Redesigning a nanobody against a Caballeronia universal stress protein

The target is a universal stress protein family protein from Caballeronia: MRCIVVAYNGSECALGAALFAKHMAQQRGARLHILTVARVPAVGFDACMNEIMEQRIAHWEQALSVLKARLPDTQDTIRLSLRTGDPWREIVDYAAEHGAGEIVVGCRRYWLGRWPASHVVRRVVAHARCAVTVVPKPGRAFTATHGHAVA

The starting nanobody, numbered sequentially along its chain: QVQLVESGGGLVQAGGSLRLSCAASRRTSSVKAMAWFRQAPGKEREFVAKIRLDIDLETYGDSVKGRFTISRDKGKNTVYLQMDSLKPEDTAVYYCAAALNPYPYYRPSSYDYWGQGTQVTVSS

The two are predicted to dock like this:
């Protein structure tokens, strides 16, 4: 079974997406990869950038530890990965590198005729080489029936 | 006290693969993270990859992401580094390191135990 990759940025939308992806993976007998990307500032600097990145990595490692404690994994089917870089690029590259059958991302509700999903979500949808499922905030009825593959 | 022993180094052609192993000689329950570092001649020791043992969280240096994979055998006190698509620039002595702190940084000073190193040479 091709794995499922879910992007996690610590938001409630991302947590909902992770829970949805976990249920999807269980139903398919697929492995779940939970990927967090620590954003690298657009301007690259020498030693100062290393310290900033170390602090960001430590922050996300702690956040992923908290997430793991909230996601029971008795069959050891969840893989956690932390990358540094541009979130949408790293998500798409990670999914391709692991032969993922689907990328799951969370999003806020559509804004009253304004720009829809975040820059990251839009870019992932535009550039992914597999199906992308966008999971809305949990305030909607979050059920396993809302997951759809996009061909 | 924990002793770390690396193995699996050697000579390989560019584009080839190697798998490094790091075996711990004693119980590792107090060890919270294990990592690979490498040092090319005349250069500083460089972070390669880390795995947090409590949650199996993998983190990679930018120069190796997508090509290298860190993993472990939960039944054995052993951590692996699968190195694919090797380049001459990957030539270095590779060191296994272990930390009692689950949140060690990229820096070597964050690690409490070190192996002796194993040479990896990638020819063009």
């Amino acid at each position: 079974m091709r794995c499922i990759v879910v992007a996690y940025n610590g938001s409630e939308c991302a947590l909902g997406a992770a829970l949805f992806a976990k249920h999807m993976a269980q139903q398919r007998g697929a492995r779940l990869h939970i990927l967090t990307v620590a954003r690298v500032p657009a301007v690259g600097f020498d030693a100062c950038m290393n310290e900033i990145m170390e602090q960001r990595i430590a922050h996300w490692e702690q956040a992923l530890s908290v997430l793991k404690a909230r996601l029971p994994d008795t069959q050891d089917t969840i893989r956690l990965s932390l990358r540094t870089g541009d979130p949408w690029r790293e998500i798409v590259d990670y999914a391709a590198e692991h032969g993922a059958g689907e990328i799951v991302v969370g999003c806020r509700r559509y804004w009253l005729g304004r720009w829809p999903a975040s820059h990251v979500v839009r870019r992932v949808v535009a550039h992914a080489r597999c199906a992308v499922t966008v999971v809305p905030k949990p305030g909607r009825a979050f059920t396993a029936t809302h997951g759809h593959a996009v061909a | 006290q924990v002793q770390l022993v690396e193995s699996g180094g050697g000579l390989v052609q560019a584009g080839g693969s190697l798998r490094l192993s790091c075996a711990a000689s004693r119980r590792t329950s107090s060890v919270k993270a294990m990592a690979w570092f490498r040092q090319a001649p005349g250069k500083e020791r460089e972070f390669v990859a880390k795995i947090r043992l409590d949650i199996d969280l993998e983190t990679y240096g930018d120069s190796v992401k997508g090509r290298f994979t860190i993993s472990r055998d939960k039944g054995k006190n052993t951590v692996y580094l699968q190195m694919d698509s090797l380049k001459p620039e990957d030539t270095a002595v590779y060191y296994c390191a272990a930390a009692l702190n689950p949140y060690p940084y990229y820096r070597p000073s964050s690690y409490d135990y070190w192996g002796q190193g194993t040479q990896v040479t990638v020819s063009s």

All structures and binding effects here are computed, not measured.

The first candidate is Arg107Asn, in the binder's CDR3, where the arginine forms a salt bridge with target Glu54. With Arg107Asn, the binder is predicted to grip about as well as its parent, the starting design. Asparagine only grazes Glu54, and binder Tyr103 and Tyr106 lose some packing, so the bridge seems dispensable in this loop. The parent stays.

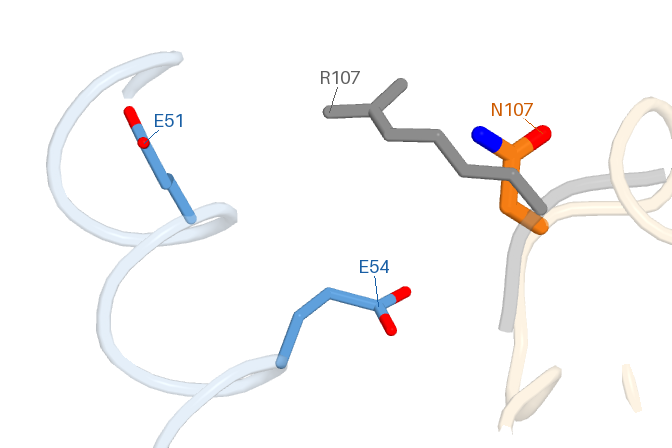
Arg107Asn near target Glu51 and Glu54, with the old side chain gray, the new one orange and target residues blue. In every panel, a dashed line is a polar contact in that particular model; the description keeps to bonds found in a majority of the models.

Arg107Lys replaces the same partner of target Glu54. The predicted result is parity with the parent, which is kept. Lysine preserves the charge and the bridge, while binder Tyr106 shifts from target Ile57 to Asn50.

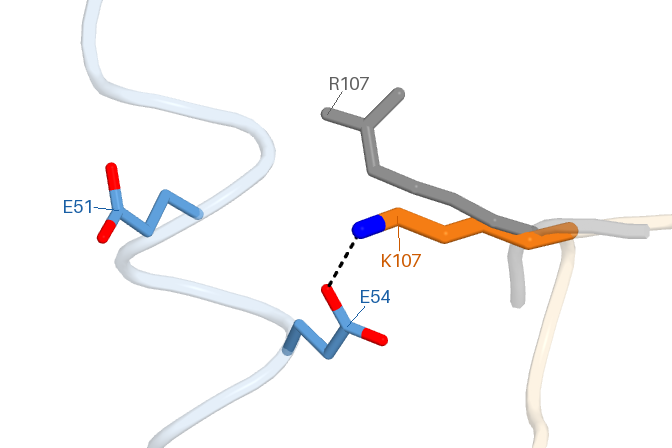
Arg107Lys near target Glu51 and Glu54.

Asp56Thr + Leu57Phe changes CDR2. The aspartate sits near the like-charged target Asp76, and the leucine packs against target Glu61, Leu64, Leu80, Ser81 and Leu82. On this prediction, the pair would make binding much weaker. No reliable pose emerges. Phenylalanine may be too bulky for this spot between helix and strand, though neither replacement is tested alone.

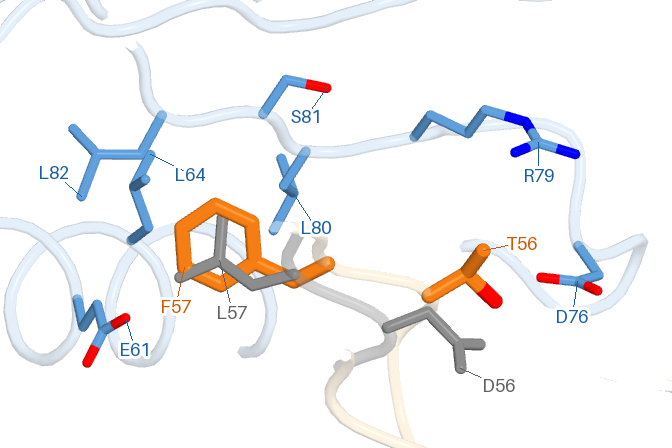
Asp56Thr + Leu57Phe with target Glu61, Leu64, Asp76 and Arg79 through Leu82.

Leu57Phe + Tyr103Ser alters that leucine along with a CDR3 tyrosine resting on target Glu61 and Gln62. This binder is predicted to grip far worse, and its placement is uncertain. Phe57 is common to both rejected pairs, which makes it the suspect without proving the case.

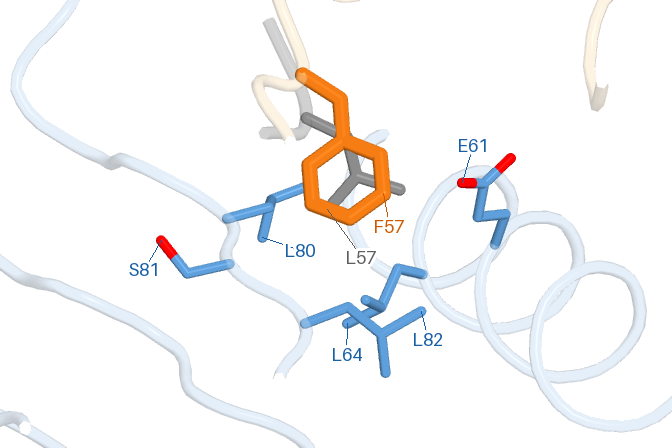
Leu57Phe with target Glu61, Leu64, Leu80, Ser81 and Leu82.

Next is Pro102Leu + Tyr106Ala in CDR3. The proline brushes target Glu61, and the tyrosine lies against target Ile57. The modelled result is a gain in binding, making this the new parent. Leu102 still only brushes Glu61, and Ala106 hardly reaches target Glu54. These contacts don't explain the gain, although the loop may settle more easily.

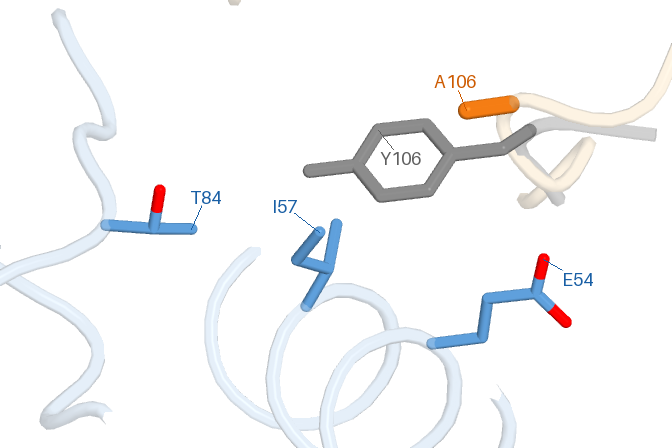
Tyr106Ala with target Glu54, Ile57 and Thr84.

Ile55Tyr + Tyr105Asp replaces a CDR2 isoleucine packed against target Ser65, Lys68 and Leu80, and a CDR3 tyrosine lying on target Glu54. Predicted binding is much weaker, with no trustworthy pose, so the parent stands. A large ring may crowd position 55, and aspartate could be repelled by Glu54.

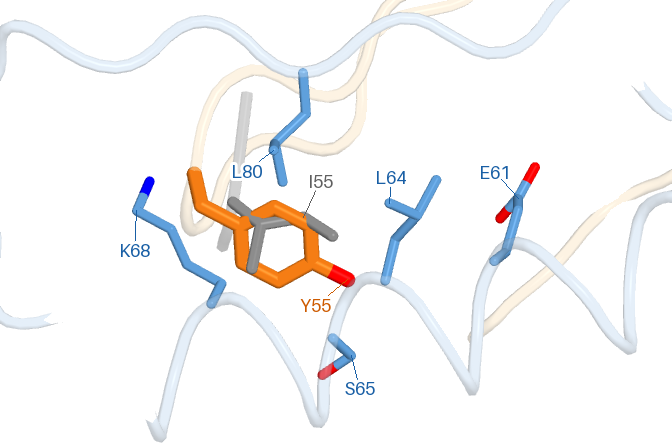
Ile55Tyr, laid onto the parent's pose, with target Leu64, Ser65, Lys68 and Leu80.

Ile55Thr + Tyr103Asn changes the same isoleucine and the tyrosine now touching target Ala58, Glu61 and Gln62. This candidate is expected to hold the target far less well, and the model cannot place it with confidence. Threonine is branched like isoleucine but smaller and polar, so it may pack poorly, though Asn103 could share the blame.

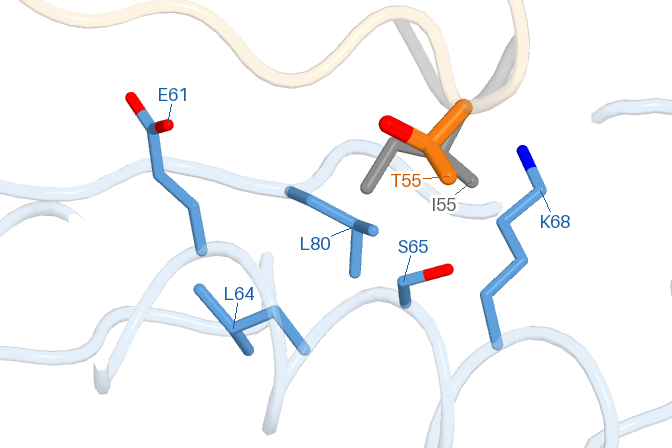
Ile55Thr with target Leu64, Ser65, Lys68 and Leu80.

Pro104Gly replaces a CDR3 proline that has no lasting target contact. The computed result is a gain over the parent, and the glycine is carried forward. It just skims target Glu54, while binder Tyr103 comes off target Glu61. Glycine allows backbone angles that proline forbids, which probably helps the neighboring residues fit against the helix.

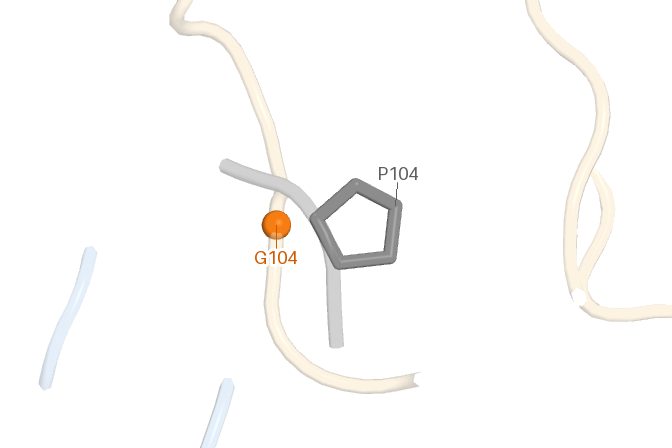
Pro104Gly, with no target residue close enough to draw.

Lys50Asn changes the CDR2 lysine that forms a salt bridge with target Glu61. On this prediction, it would weaken binding greatly, so the lysine stays. No dependable pose is found. Asparagine is shorter and neutral, and because it is the only replacement, the result suggests that this charge pair anchors the binder.

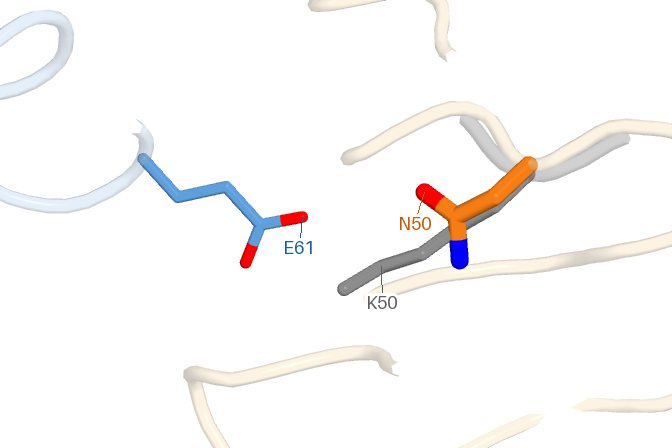
Lys50Asn with target Glu61.

Ser29Asp + Tyr103Gln changes CDR1 and CDR3, at positions where neither residue touches the target consistently in this parent. With the pair, the binder is predicted to grip better, and it becomes the parent. Neither new residue makes steady contact, so the gain is unexplained and cannot be assigned to either.

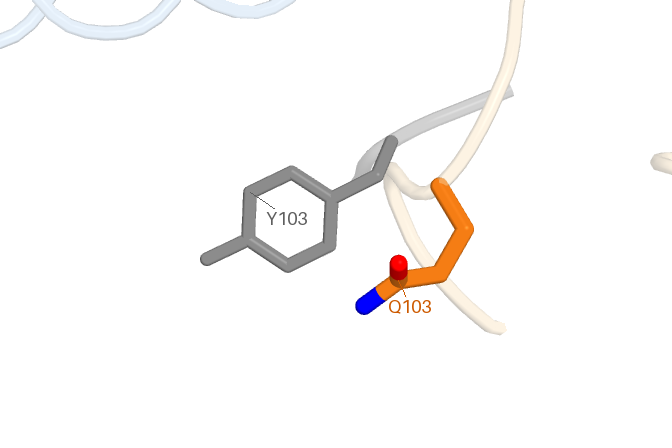
Tyr103Gln, with no target residue close enough to draw.

In Thr59Pro + Tyr105Met, the CDR2 threonine lightly touches target Ile57, Glu61 and Leu82. The tyrosine now packs on target Glu54 and Ile57 and has a backbone hydrogen bond to Glu54. The result is a large predicted loss relative to the parent, with the pose unresolved. Proline may distort the binder strand beside Glu58, which pairs with a target strand, and methionine lacks tyrosine's flat packing face.

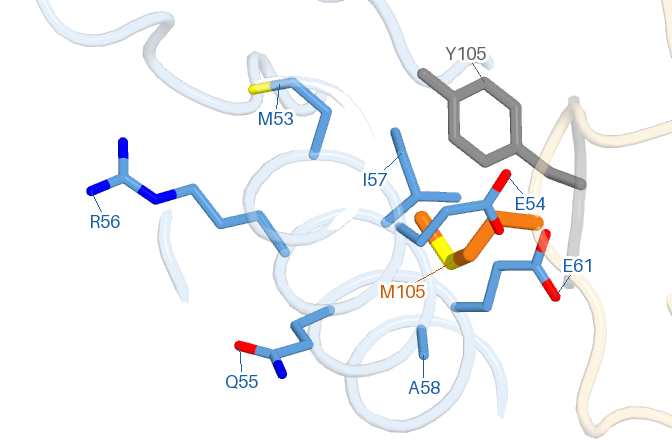
Tyr105Met, laid onto the parent's pose, with target Met53 through Ala58 and Glu61.

Gly104Arg replaces the glycine that skims target Glu54. Binding is computed to be much weaker, and the glycine stays. Arginine does form salt bridges with target Glu51 and Glu54, but binder Tyr105, Ala106 and Arg107 lose their backbone hydrogen bonds to Glu54, and binder Asp56 ends up near target Asp76. The loop's shape apparently matters more than the added charge pairs.

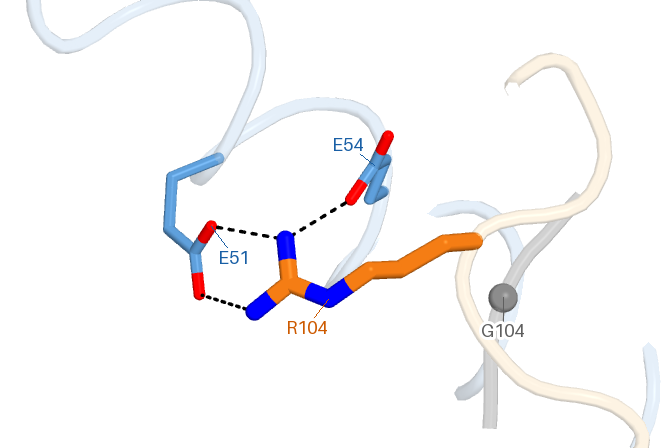
Gly104Arg with target Glu51 and Glu54.

Thr59Asn + Tyr105Lys again replaces the lightly touching threonine and the tyrosine on target Glu54 and Ile57. This binder is predicted to grip far worse and is dropped. Asn59 makes only faint contact, and Lys105 scarcely reaches Glu54. Binder Ala106 and Arg107 lose their backbone bonds to Glu54, and Arg107 its bridge to target Glu51. The ring may help seat the loop, though Asn59 could also contribute.

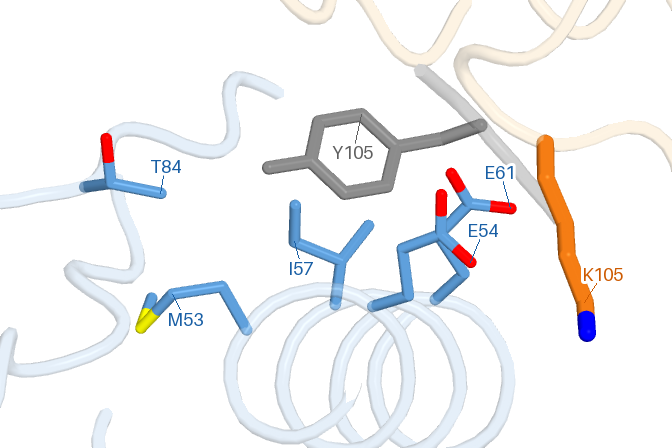
Tyr105Lys with target Met53, Glu54, Ile57, Glu61 and Thr84.

Ile55Val + Arg107Gly trims the isoleucine on target Ser65, Lys68 and Leu80 and removes the arginine, which now bridges to target Glu51, packs on Glu54 and bonds to it through the backbone. The outcome is a large modelled loss against the parent. Valine keeps isoleucine's partners, but glycine retains only a trace of contact with Glu54, and binder Leu57 slips off target Leu82. Arginine may matter more in the reshaped loop than it did initially, although valine's share is unknown.

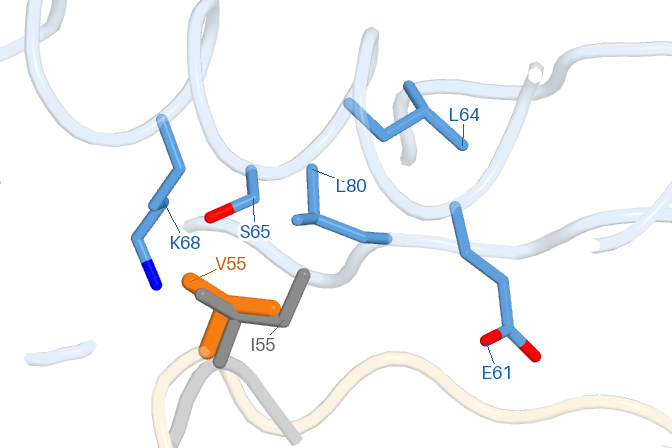
Ile55Val with target Leu64, Ser65, Lys68 and Leu80.

Ile55Phe + Arg107Tyr puts aromatic rings at those same positions. On this prediction, the pair would make binding far weaker, leaving the parent in place. Phe55 adds target Leu64 to isoleucine's contacts, but binder Arg52 loses its hydrogen bond to target Ser65. Tyr107 packs on target Asn50 and Glu54, which probably cannot make up for the lost Glu51 bridge and backbone bond.

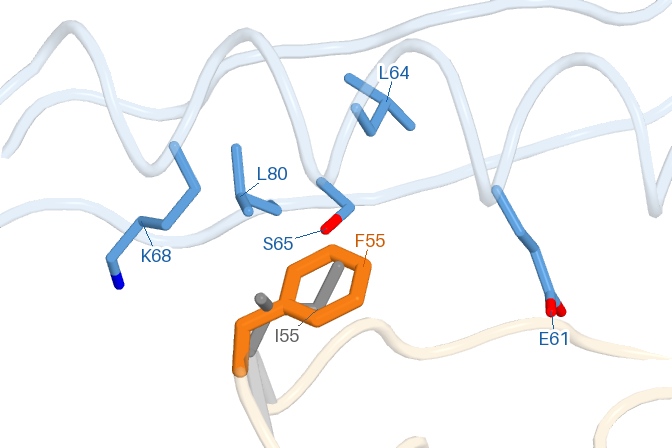
Ile55Phe with target Leu64, Ser65, Lys68 and Leu80.

Ile55Phe alone replaces the isoleucine on target Ser65, Lys68 and Leu80. The binder is predicted to grip worse than the parent. The ring gains target Leu64 but leaves Leu80, and binder Arg52 again loses its bond to Ser65, suggesting a poorer fit. The loss is smaller than for the pair, which implies that Arg107Tyr carries its own cost.

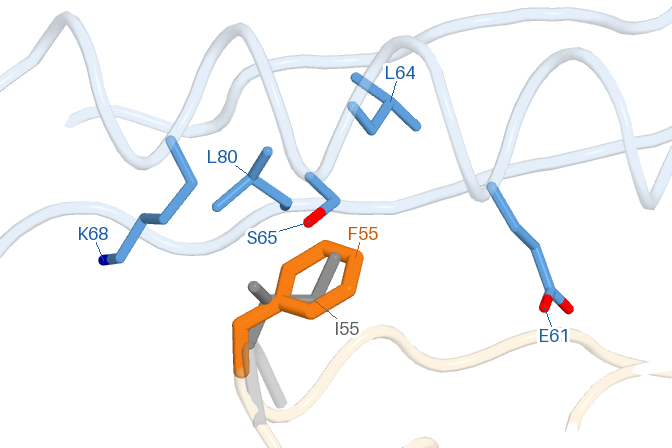
Ile55Phe with target Leu64, Ser65, Lys68 and Leu80.

The best design combines Ser29Asp + Pro102Leu + Tyr103Gln + Pro104Gly + Tyr106Ala. It has a confidently modelled interface and is predicted to bind far better than the start: QVQLVESGGGLVQAGGSLRLSCAASRRTDSVKAMAWFRQAPGKEREFVAKIRLDIDLETYGDSVKGRFTISRDKGKNTVYLQMDSLKPEDTAVYYCAAALNLQGYARPSSYDYWGQGTQVTVSS

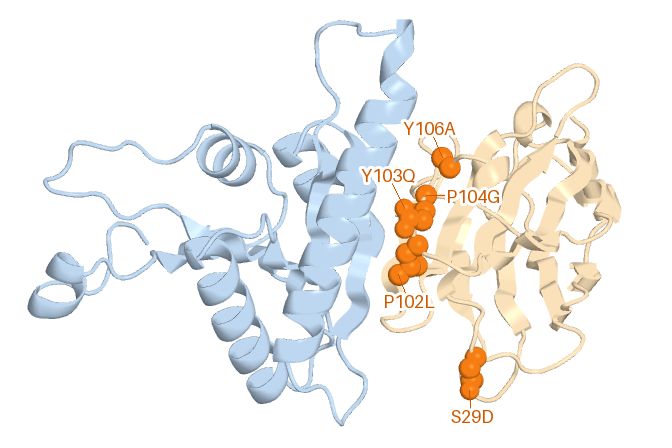
The final complex, with the target pale blue, the binder pale orange and side chains that differ from the start as orange spheres.

For this target, the predictions favor keeping CDR2 intact. Binder Lys50 and Arg52 supply positive charge for target Glu61, while Ile55 and Leu57 provide medium-sized aliphatic packing around target Leu64, Ser65, Lys68, Leu80 and Leu82. Binder Glu58 bridges to target Arg79 and pairs its backbone with Leu80 and Leu82. In the framework, binder Asp62 and Lys65 bond to target Thr84, Lys65 also bridges to Glu90, and Lys74 pairs with target Asp76, though these residues are never varied.

In CDR3, the predictions favor a loop that presents the backbone of residues 105 to 107 to target Glu54, with glycine at 104, tyrosine at 105 against target Ile57, a small residue at 106 and arginine at 107 reaching target Glu51. They disfavor neutralizing Lys50, an aromatic ring at 55 and probably at 57, and extra positive charge that comes at the expense of the loop's backbone hydrogen bonds.